# Editing a nanobody against a Lachnospiraceae chemotaxis protein

Target, a chemotaxis protein from a Lachnospiraceae bacterium: MTTQDREFLDRINKYSEEVLKDIDPQTTHVSEQLNKLRPIMEELASELNMNIEDVFIKYMDLASEQGVEAENKYREDLGPDFDFKL

Starting nanobody, numbered sequentially: QVQLQESGGGLVQTGGSLRLSCKASGRGASSYNMAWSRQAPGKQREFVASISWSGGLTYYSGSVKGRFTVSRDNAKETVYLQMNDLKPEDSAVYYCAATLLGLFLRDLDNYDYWGRGTQVTVSS

Predicted complex (target, then binder):
């Protein structure tokens, strides 16, 4: 993992801790939880010249050795055309 | 990558207390979100508690809420599970787990690194 990849992860995880502290993940839809991260994902998308979906995929891949499998699991809950606009 | 080692398991009577420790070693150990799970013979692995990398978020299963407390000391690279008012149904092998993913901390499928486990046995 590169230094840039570590900073990418650290920024998202610091932001996520702050925005998720007041929600109950058992009663909050996956799409709403993901939408809480939209501002940091948009900021990183602009900085890296990436679309926001690819930023999310990068995050899942770096944060977990099984990131693709975890992403697919949650996509099945949301449908095959999951869109961060929700 | 991170290596995890649990300790503090043992035999205790109903109503007693134990404190489990999970020592995390390796580069960036304090950046990991951590969970406790347990598995009794013949049962599926069960989420017990989780704690975010800084300690700012904690989650508990309904079966342990109010009796168990997860905490961490990042200077010691250690996560704790304080278990009070223990019951026979709390008997299990307890596992510590770690992930860099900052979402879905109650979902054990998202944890990549696992300890070897420590046995907790609660007698009548």
């Amino acid at each position: 993992m590169t230094t840039q990849d570590r900073e990418f992860l650290d920024r998202i995880n610091k932001y996520s801790e702050e925005v998720l502290k007041d929600i109950d993940p058992q009663t909050t839809h996956v799409s709403e939880q993901l939408n809480k991260l939209r501002p940091i994902m948009e900021e990183l998308a602009s900085e890296l010249n990436m679309n926001i979906e690819d930023v999310f995929i990068k995050y899942m891949d770096l944060a977990s050795e099984q990131g693709v499998e975890a992403e697919n699991k949650y996509r099945e809950d949301l449908g095959p055309d999951f869109d961060f606009k929700l | 990558q991170v290596q995890l080692q649990e300790s503090g398991g043992g035999l205790v009577q109903t109503g007693g207390s134990l404190r489990l420790s999970c020592k995390a070693s390796g580069r960036g150990a304090s950046s990991y979100n951590m969970a406790w799970s347990r598995q009794a013979p013949g049962k599926q692995r069960e989420f017990v508690a989780s704690i975010s990398w800084s300690g700012g978020l904690t989650y508990y299963s309904g079966s342990v809420k109010g009796r168990f407390t997860v905490s961490r000391d990042n200077a010691k690279e250690t996560v704790y599970l304080q278990m009070n008012d223990l019951k026979p149904e709390d008997s299990a092998v307890y596992y510590c787990a770690a992930t860099l993913l900052g979402l879905f901390l109650r979902d054990l499928d998202n944890y990549d690194y696992w300890g070897r486990g420590t046995q907790v046995t609660v007698s009548s």

Every structure and outcome here was computed by a prediction model, not measured at the bench.

## 1. Trp53Tyr

For Trp53Tyr in the binder's CDR2, the predicted binding verdict was favorable. Tryptophan had packed only on the target's Lys14, whereas tyrosine also lay against Asn13 and Glu17. The smaller ring probably fitted this polar helix face better. This variant became the baseline.

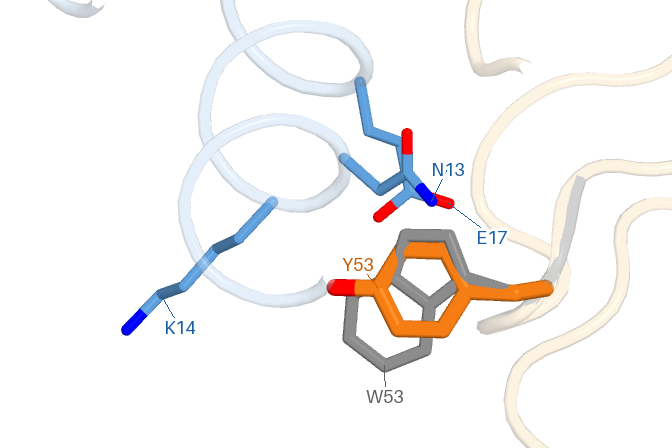
Trp53Tyr by target Asn13, Lys14 and Glu17, with the old side chain overlaid in gray, the new one orange and the target blue. Dashes in these pictures mark polar contacts in a single prediction; only those that persist from model to model count as bonds in the text.

## 2. Leu101Phe + Phe104Val

Leu101Phe + Phe104Val, both in CDR3, was predicted to be detrimental to binding. Phe101 kept leucine's contacts with target Tyr59, Met60 and Ala63, adding Ser64 and Tyr74. Val104 gave up packing on target Val30, Gln33 and Leu34 for Leu20, Ile23 and Pro25, with a backbone hydrogen bond to Gln33. Binder Gly56 and Leu100 lost backbone hydrogen bonds, possibly offsetting the gains.

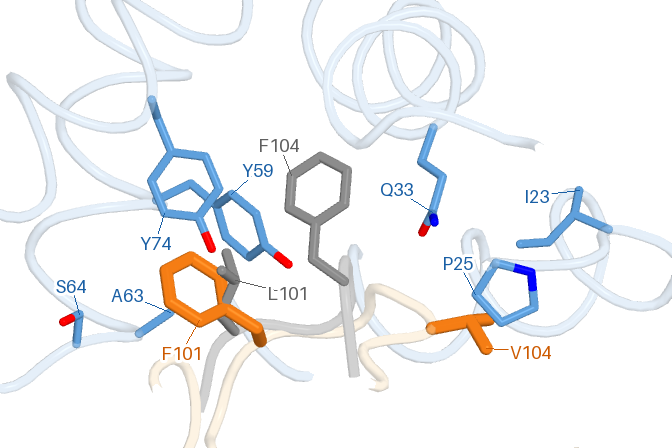
Leu101Phe + Phe104Val among target Ile23, Pro25, Gln33, Tyr59, Ala63 and Tyr74.

## 3. Phe104Val + Asn110Asp

The binder bearing Phe104Val + Asn110Asp was modelled as engaging less tightly than the baseline. In CDR3, Asn110 had made no steady contact, while aspartate formed a salt bridge with target Lys73. Val104 relocated as before, and binder Gly56 again lost its hydrogen bond to target Glu17.

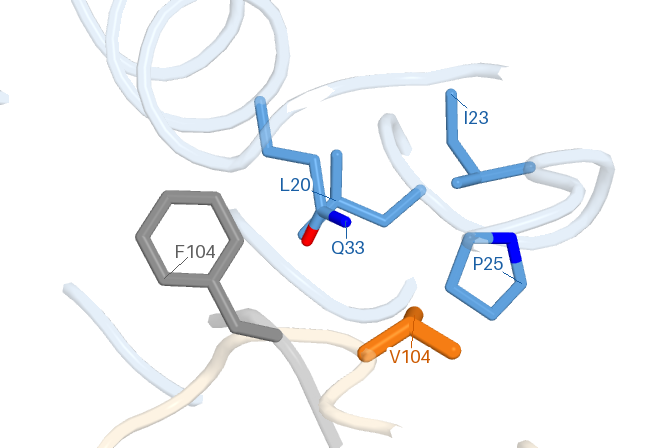
Phe104Val, overlaid, near target Leu20, Ile23, Pro25 and Gln33.

## 4. Phe104Val

For Phe104Val alone, the computed verdict was unfavorable. Valine again settled by target Ile23 and Pro25, and binder Leu103 took over Gln33 and Leu34. Binder Leu100 and Gly102 lost their backbone hydrogen bonds to target Asn13, suggesting that removing the ring unsettled the loop in this background.

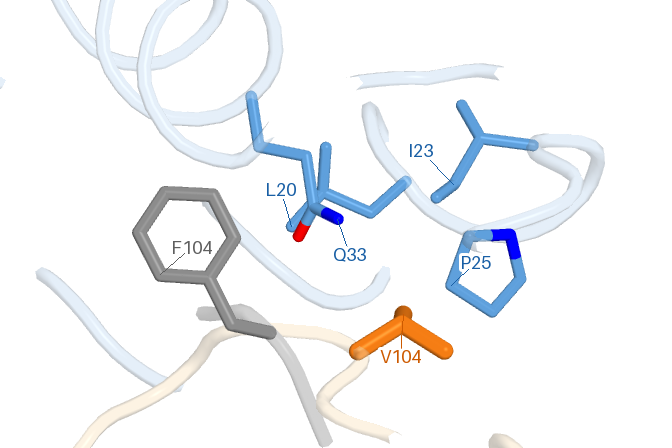
Phe104Val, overlaid, beside target Leu20, Ile23, Pro25 and Gln33.

## 5. Leu101Phe + Asn110Asp

Leu101Phe + Asn110Asp was predicted to be strongly detrimental. Phe101 reached only the residues leucine had, while Asp110 paired with target Lys73 and packed on Tyr74. Binder Leu57 and Leu103 both left target Leu20, and Phe104 traded Val30 for it, a hydrophobic reshuffling that may have outweighed the salt bridge.

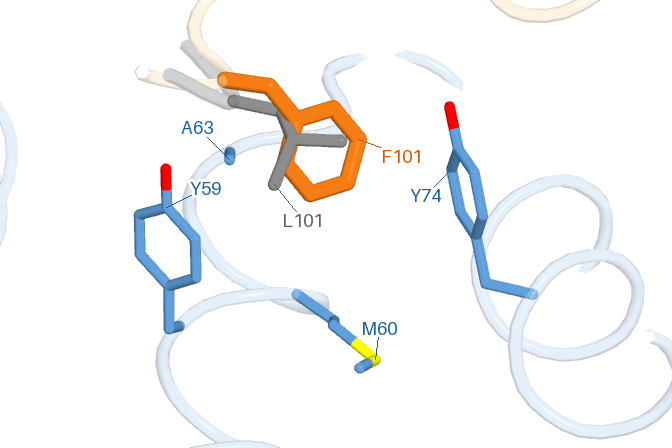
Leu101Phe against target Tyr59, Met60, Ala63 and Tyr74.

## 6. Leu101Phe

With Leu101Phe alone, the binder was expected to hold far less tightly. The ring kept leucine's partners, added target Tyr74 and came with a backbone hydrogen bond to Ala63. These apparent gains did not explain the result.

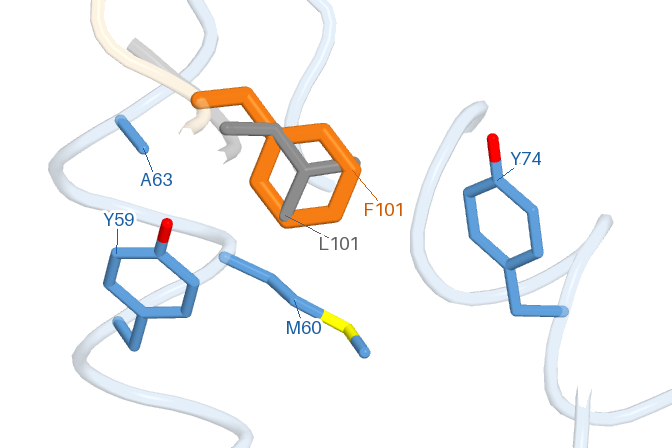
Leu101Phe near target Tyr59, Met60, Ala63 and Tyr74.

## 7. Arg27Lys + Gly102Ala + Phe104Leu

For Arg27Lys + Gly102Ala + Phe104Leu, the predicted verdict was strongly unfavorable. Position 27, in CDR1, only grazed target Arg6 either way. The Gly102 backbone had hydrogen-bonded to target Asn13, Ser16 and Tyr59, but alanine kept only Tyr59, and Leu104 retained only Val30. A methyl group may have crowded the loop, though no edit was isolated.

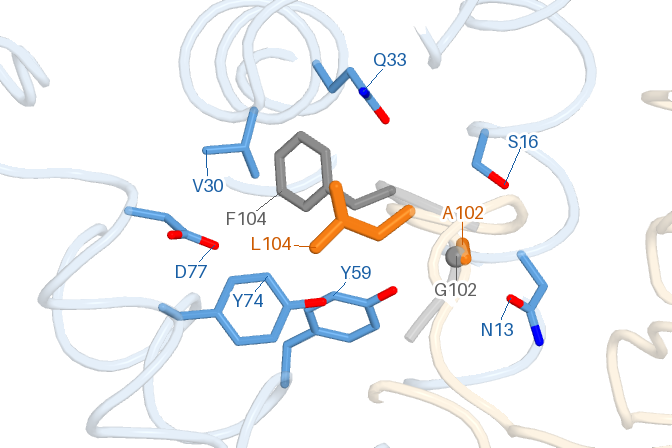
Gly102Ala and Phe104Leu among target Asn13, Ser16, Val30, Gln33 and Tyr59.

## 8. Leu103Phe + Phe104Trp

Leu103Phe + Phe104Trp was computed to harm binding severely. Leu103 had packed on target Leu20 and Leu37, beside Phe104 on Val30, Gln33 and Leu34. With both enlarged, the model could not place the binder reliably, perhaps because this patch lacked room.

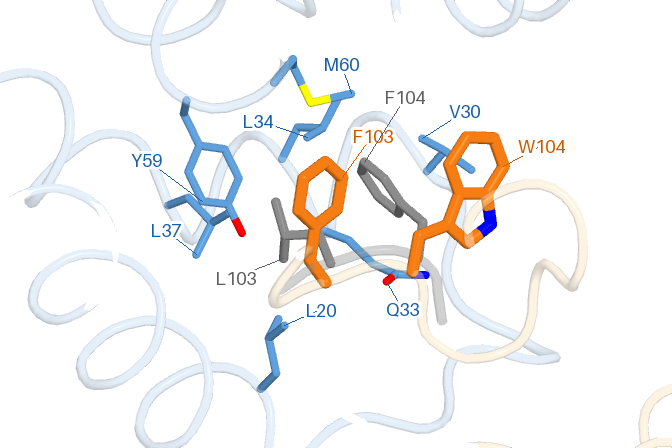
Leu103Phe + Phe104Trp with target Leu20, Val30, Leu34 and Leu37.

## 9. Asn110Asp

The binder carrying only Asn110Asp was predicted to engage far less tightly. Aspartate gained the salt bridge to target Lys73 and a hydrogen bond to Tyr74. However, binder Tyr53 left Lys14, Leu103 left Leu20 and Phe104 left Val30, so the local gain may have come at the expense of packing elsewhere.

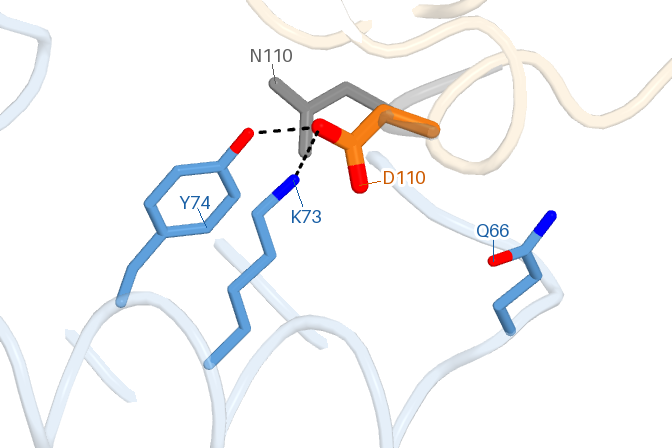
Asn110Asp near target Gln66, Lys73 and Tyr74.

## 10. Ser54Asn + Tyr113Lys

For Ser54Asn + Tyr113Lys, the modelled verdict was strongly unfavorable, and no dependable pose emerged. Ser54 in CDR2 had hydrogen-bonded to target Glu17, while Tyr113 in CDR3 had no steady partner. Disturbing that short hydroxyl's bond was a plausible cause, but the edits were never separated.

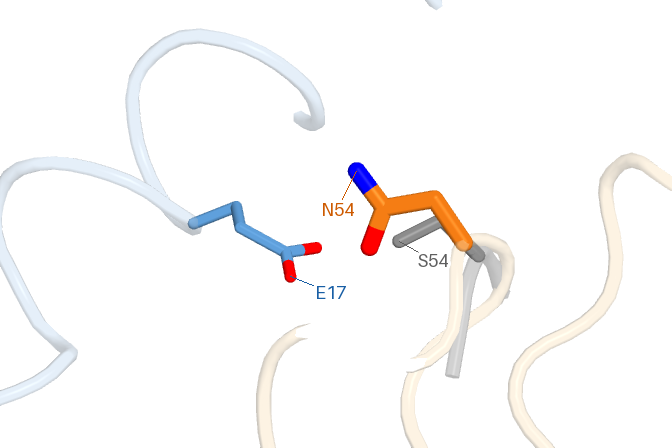
Ser54Asn beside target Glu17.

## 11. Leu101Phe + Phe104Val + Arg106Ile

Leu101Phe + Phe104Val + Arg106Ile was predicted to benefit binding. The pose shifted, with Phe101 extending to target Ser64, Val104 resting on Ile23 and Pro25, and Ile106 packing on Pro25 as well as arginine's partner, Gln26. The binder's Tyr59 gained hydrogen bonds to target Asp24 and Gln26.

Only Arg106Ile distinguished this from variant 2, so it made the difference in that background. A compact hydrophobic side chain probably suited the proline-containing loop better than a long, charged one. All three edits entered the baseline.

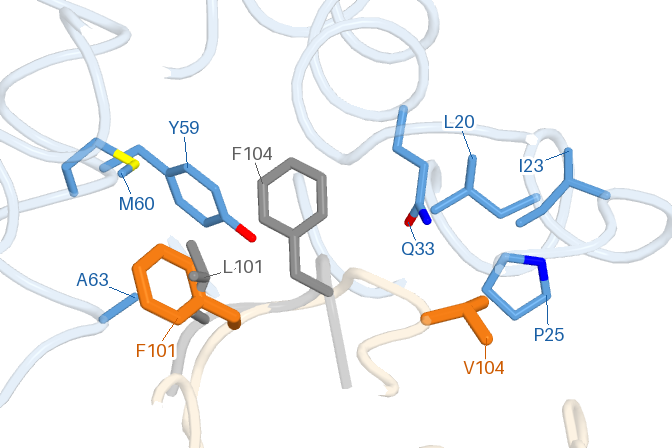
Leu101Phe and Phe104Val among target Ile23, Pro25, Gln33, Tyr59, Met60 and Ala63.

## 12. Phe101Ala + Asp112Tyr

The binder bearing Phe101Ala + Asp112Tyr was expected to engage far less tightly than the new baseline. Alanine only brushed the target surface that phenylalanine had covered. Tyr112 packed on target Ser64 but lacked aspartate's hydrogen bond to the Glu65 backbone. Either loss could have contributed.

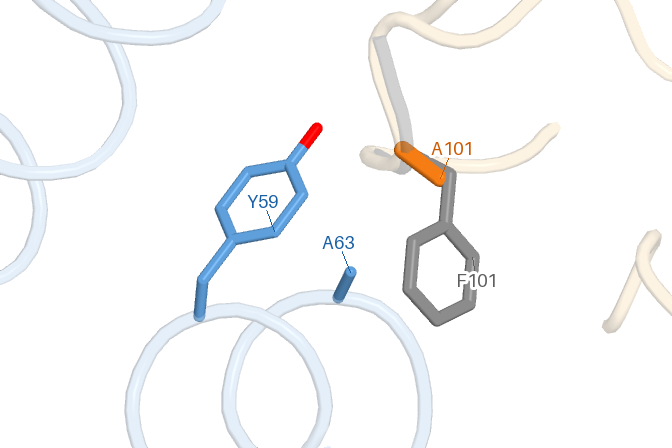
Phe101Ala, overlaid, by target Tyr59 and Ala63.

## 13. Tyr59Trp + Leu100Asn + Phe101Leu

For Tyr59Trp + Leu100Asn + Phe101Leu, the predicted verdict was unfavorable. In CDR2, tryptophan packed on target Pro25 and Gln26 but lost tyrosine's hydrogen bonds to Asp24 and Gln26. Asn100 still touched target Ala63, and Leu101 fell short of Ser64. The missing hydroxyl was one possible cause among several.

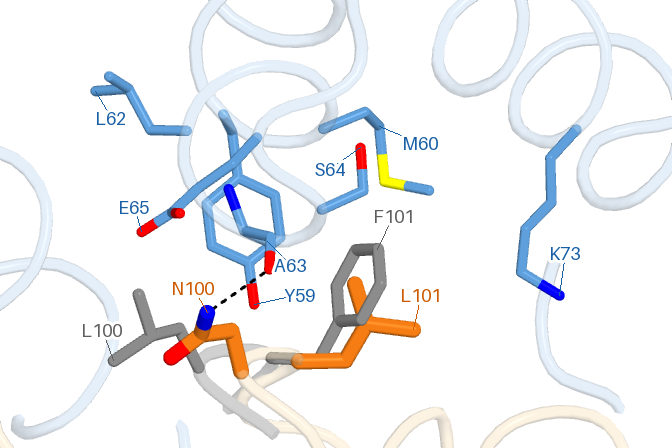
Leu100Asn and Phe101Leu near target Tyr59, Met60, Ala63 and Ser64.

## 14. Leu100Asp

Leu100Asp was computed to be strongly detrimental. Aspartate kept leucine's contact with target Ala63 and added Leu9, a salt bridge to Arg6 and a backbone hydrogen bond to Asn13. Stripping water from a carboxylate beside nonpolar residues may have cost more than these repaid. The binder's Tyr59 also lost its bond to target Gln26.

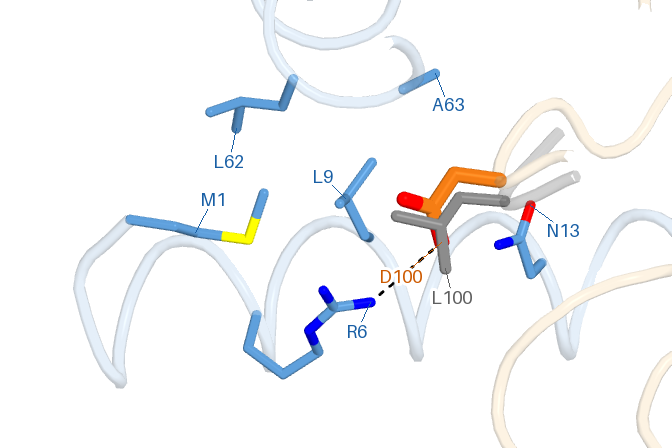
Leu100Asp among target Arg6, Leu9, Asn13 and Ala63.

## 15. Tyr59Trp + Leu103Arg + Val104Arg

With Tyr59Trp + Leu103Arg + Val104Arg, predicted binding was far weaker, and the model found no trustworthy placement. Besides removing the tyrosine hydroxyl, the edits put long cations where leucine had met target Gln33 and Leu34, and valine Ile23 and Pro25. That largely hydrophobic surface probably could not accommodate the charges.

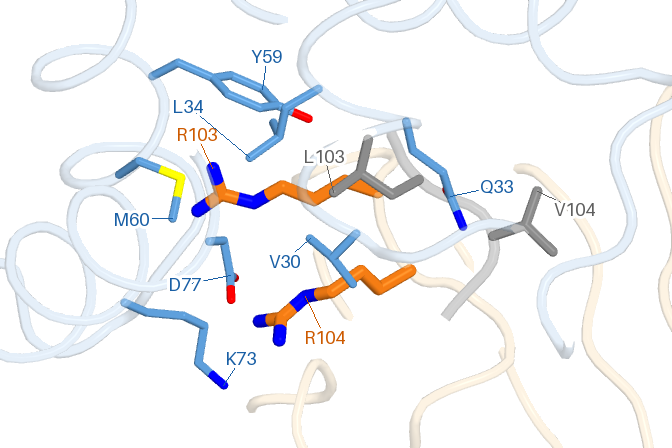
Leu103Arg and Val104Arg, laid onto the baseline pose, near target Val30, Gln33 and Leu34.

## 16. Val104Leu

For Val104Leu, the modelled verdict was strongly unfavorable. Leucine kept the backbone hydrogen bond to target Gln33 but left Ile23 and Pro25 for Val30 and Tyr74. The binder's Tyr59 lost its bonds to target Asp24 and Gln26, suggesting that the shifted pose was sensitive to side-chain size at 104.

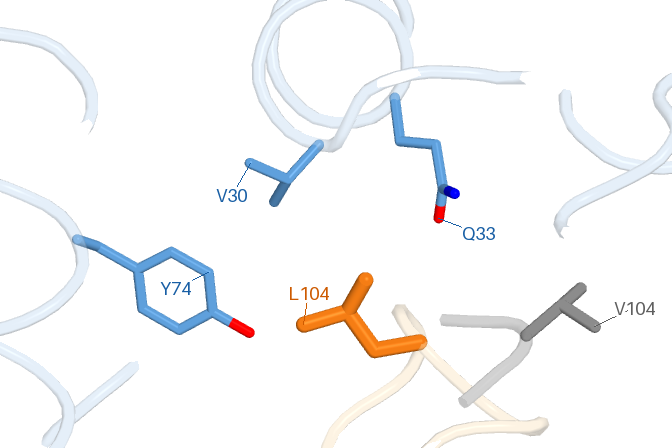
Val104Leu, overlaid, near target Val30, Gln33 and Tyr74.

## 17. Leu57Ile + Tyr59Asn

Leu57Ile + Tyr59Asn, both in CDR2, was predicted to be detrimental. Isoleucine added target Glu17 to leucine's partners, Leu20 and Lys21. Asparagine still touched target Pro25 but lost tyrosine's hydrogen bonds to Asp24 and Gln26, probably for lack of reach.

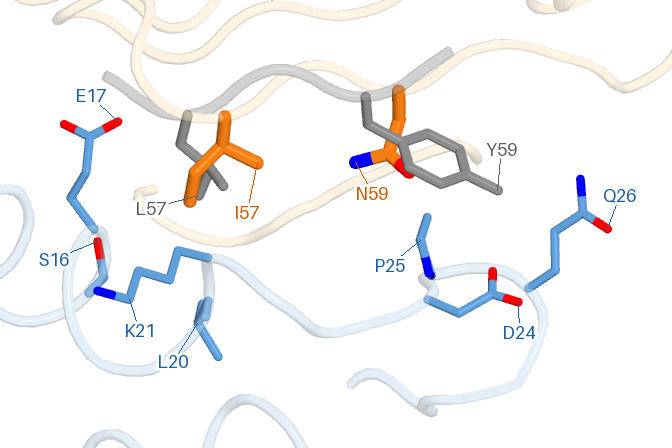
Leu57Ile + Tyr59Asn along target Glu17, Leu20, Lys21, Asp24, Pro25 and Gln26.

## 18. Leu57Ile + Asn110Asp

The binder bearing Leu57Ile + Asn110Asp was predicted to engage more tightly than the baseline. Ile57 again spanned target Glu17, Leu20 and Lys21. Where asparagine had only skimmed target Lys73, Asp110 formed a salt bridge and hydrogen-bonded to Tyr74, and binder Asp107 also paired with Lys73.

Asn110Asp had fared poorly earlier, so its fit here may have depended on the shifted pose or on Ile57. Neither edit could be credited alone, and both were carried forward.

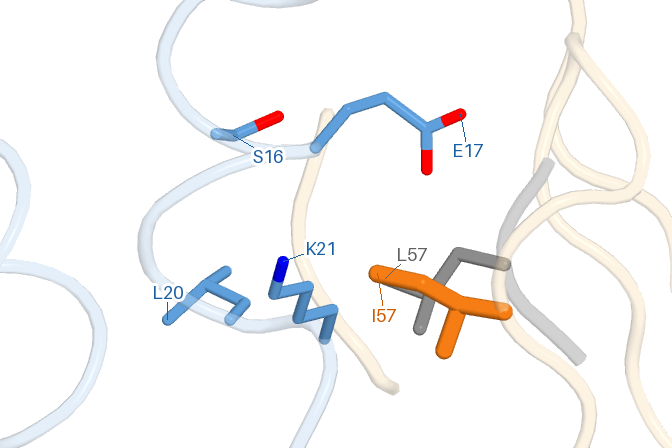
Leu57Ile against target Glu17, Leu20 and Lys21.

## 19. Tyr59Ser + Val104Leu

For Tyr59Ser + Val104Leu, the computed verdict was strongly unfavorable. Serine touched target Pro25 but lost tyrosine's bond to Gln26. This time Leu104 stayed on target Ile23 and Pro25 and added Leu20, while binder Ile57 left Leu20 and Leu103 left Gln33. The larger side chain may have displaced its neighbors, though the tyrosine's loss could also have mattered.

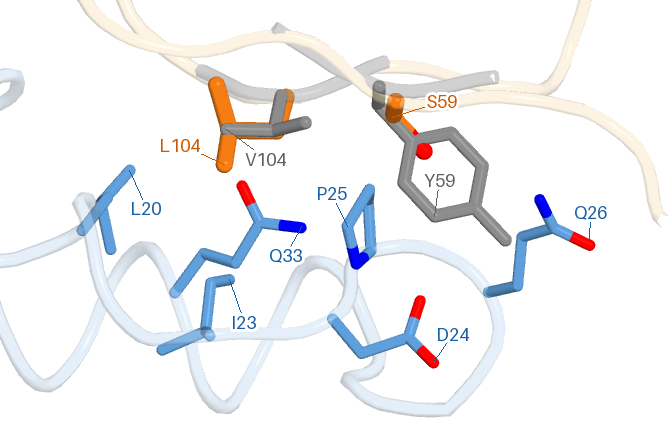
Tyr59Ser + Val104Leu near target Leu20, Ile23, Pro25, Gln26 and Gln33.

## What this target wants from a binder

Variant 18 was the best overall, carrying Trp53Tyr + Leu57Ile + Leu101Phe + Phe104Val + Arg106Ile + Asn110Asp. Its interface was confidently modelled, and its predicted binding was far better than the starting design's.

Final sequence: QVQLQESGGGLVQTGGSLRLSCKASGRGASSYNMAWSRQAPGKQREFVASISYSGGITYYSGSVKGRFTVSRDNAKETVYLQMNDLKPEDSAVYYCAATLFGLVLIDLDDYDYWGRGTQVTVSS

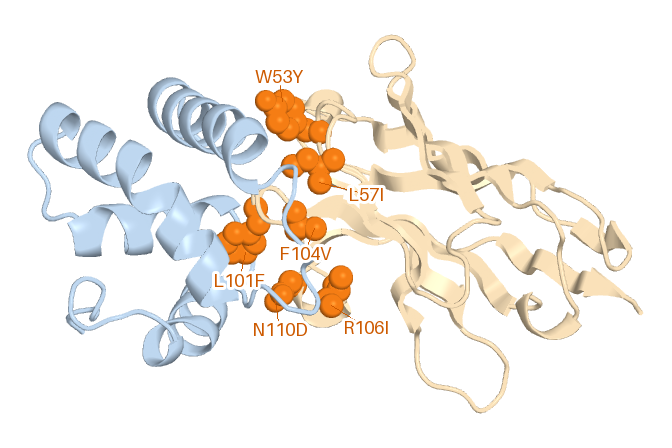
The final complex, with the target pale blue, the binder pale orange and side chains that differ from the start as orange spheres.

In CDR2, the predictions favored Tyr53 against target Asn13 and Glu17, small hydroxyls at 52 and 54 bonding to Glu17, and an aliphatic residue at 57 over Leu20 and Lys21. Binder position 59 did best as tyrosine, which both covered target Pro25 and bonded to Gln26.

In CDR3, they favored a hydrophobic center, with Leu100 and Phe101 on the target surface around Ala63, Leu103 on Leu34, and compact Val104 and Ile106 by Pro25. Gly102 supplied backbone hydrogen bonds to target Asn13, Ser16 and Tyr59. At the edge, binder Asp107 and Asp110 paired with target Lys73, and Asp112 bonded to the Glu65 backbone.

The predictions disfavored aspartate at 100, leucine at 104, and variants that enlarged or charged both 103 and 104, trimmed 101 to alanine or replaced Gly102. They also argued against judging an edit by its new contacts or in a single background: Phe101, Val104 and Asp110 each lowered predicted binding alone, yet all belonged to the best design.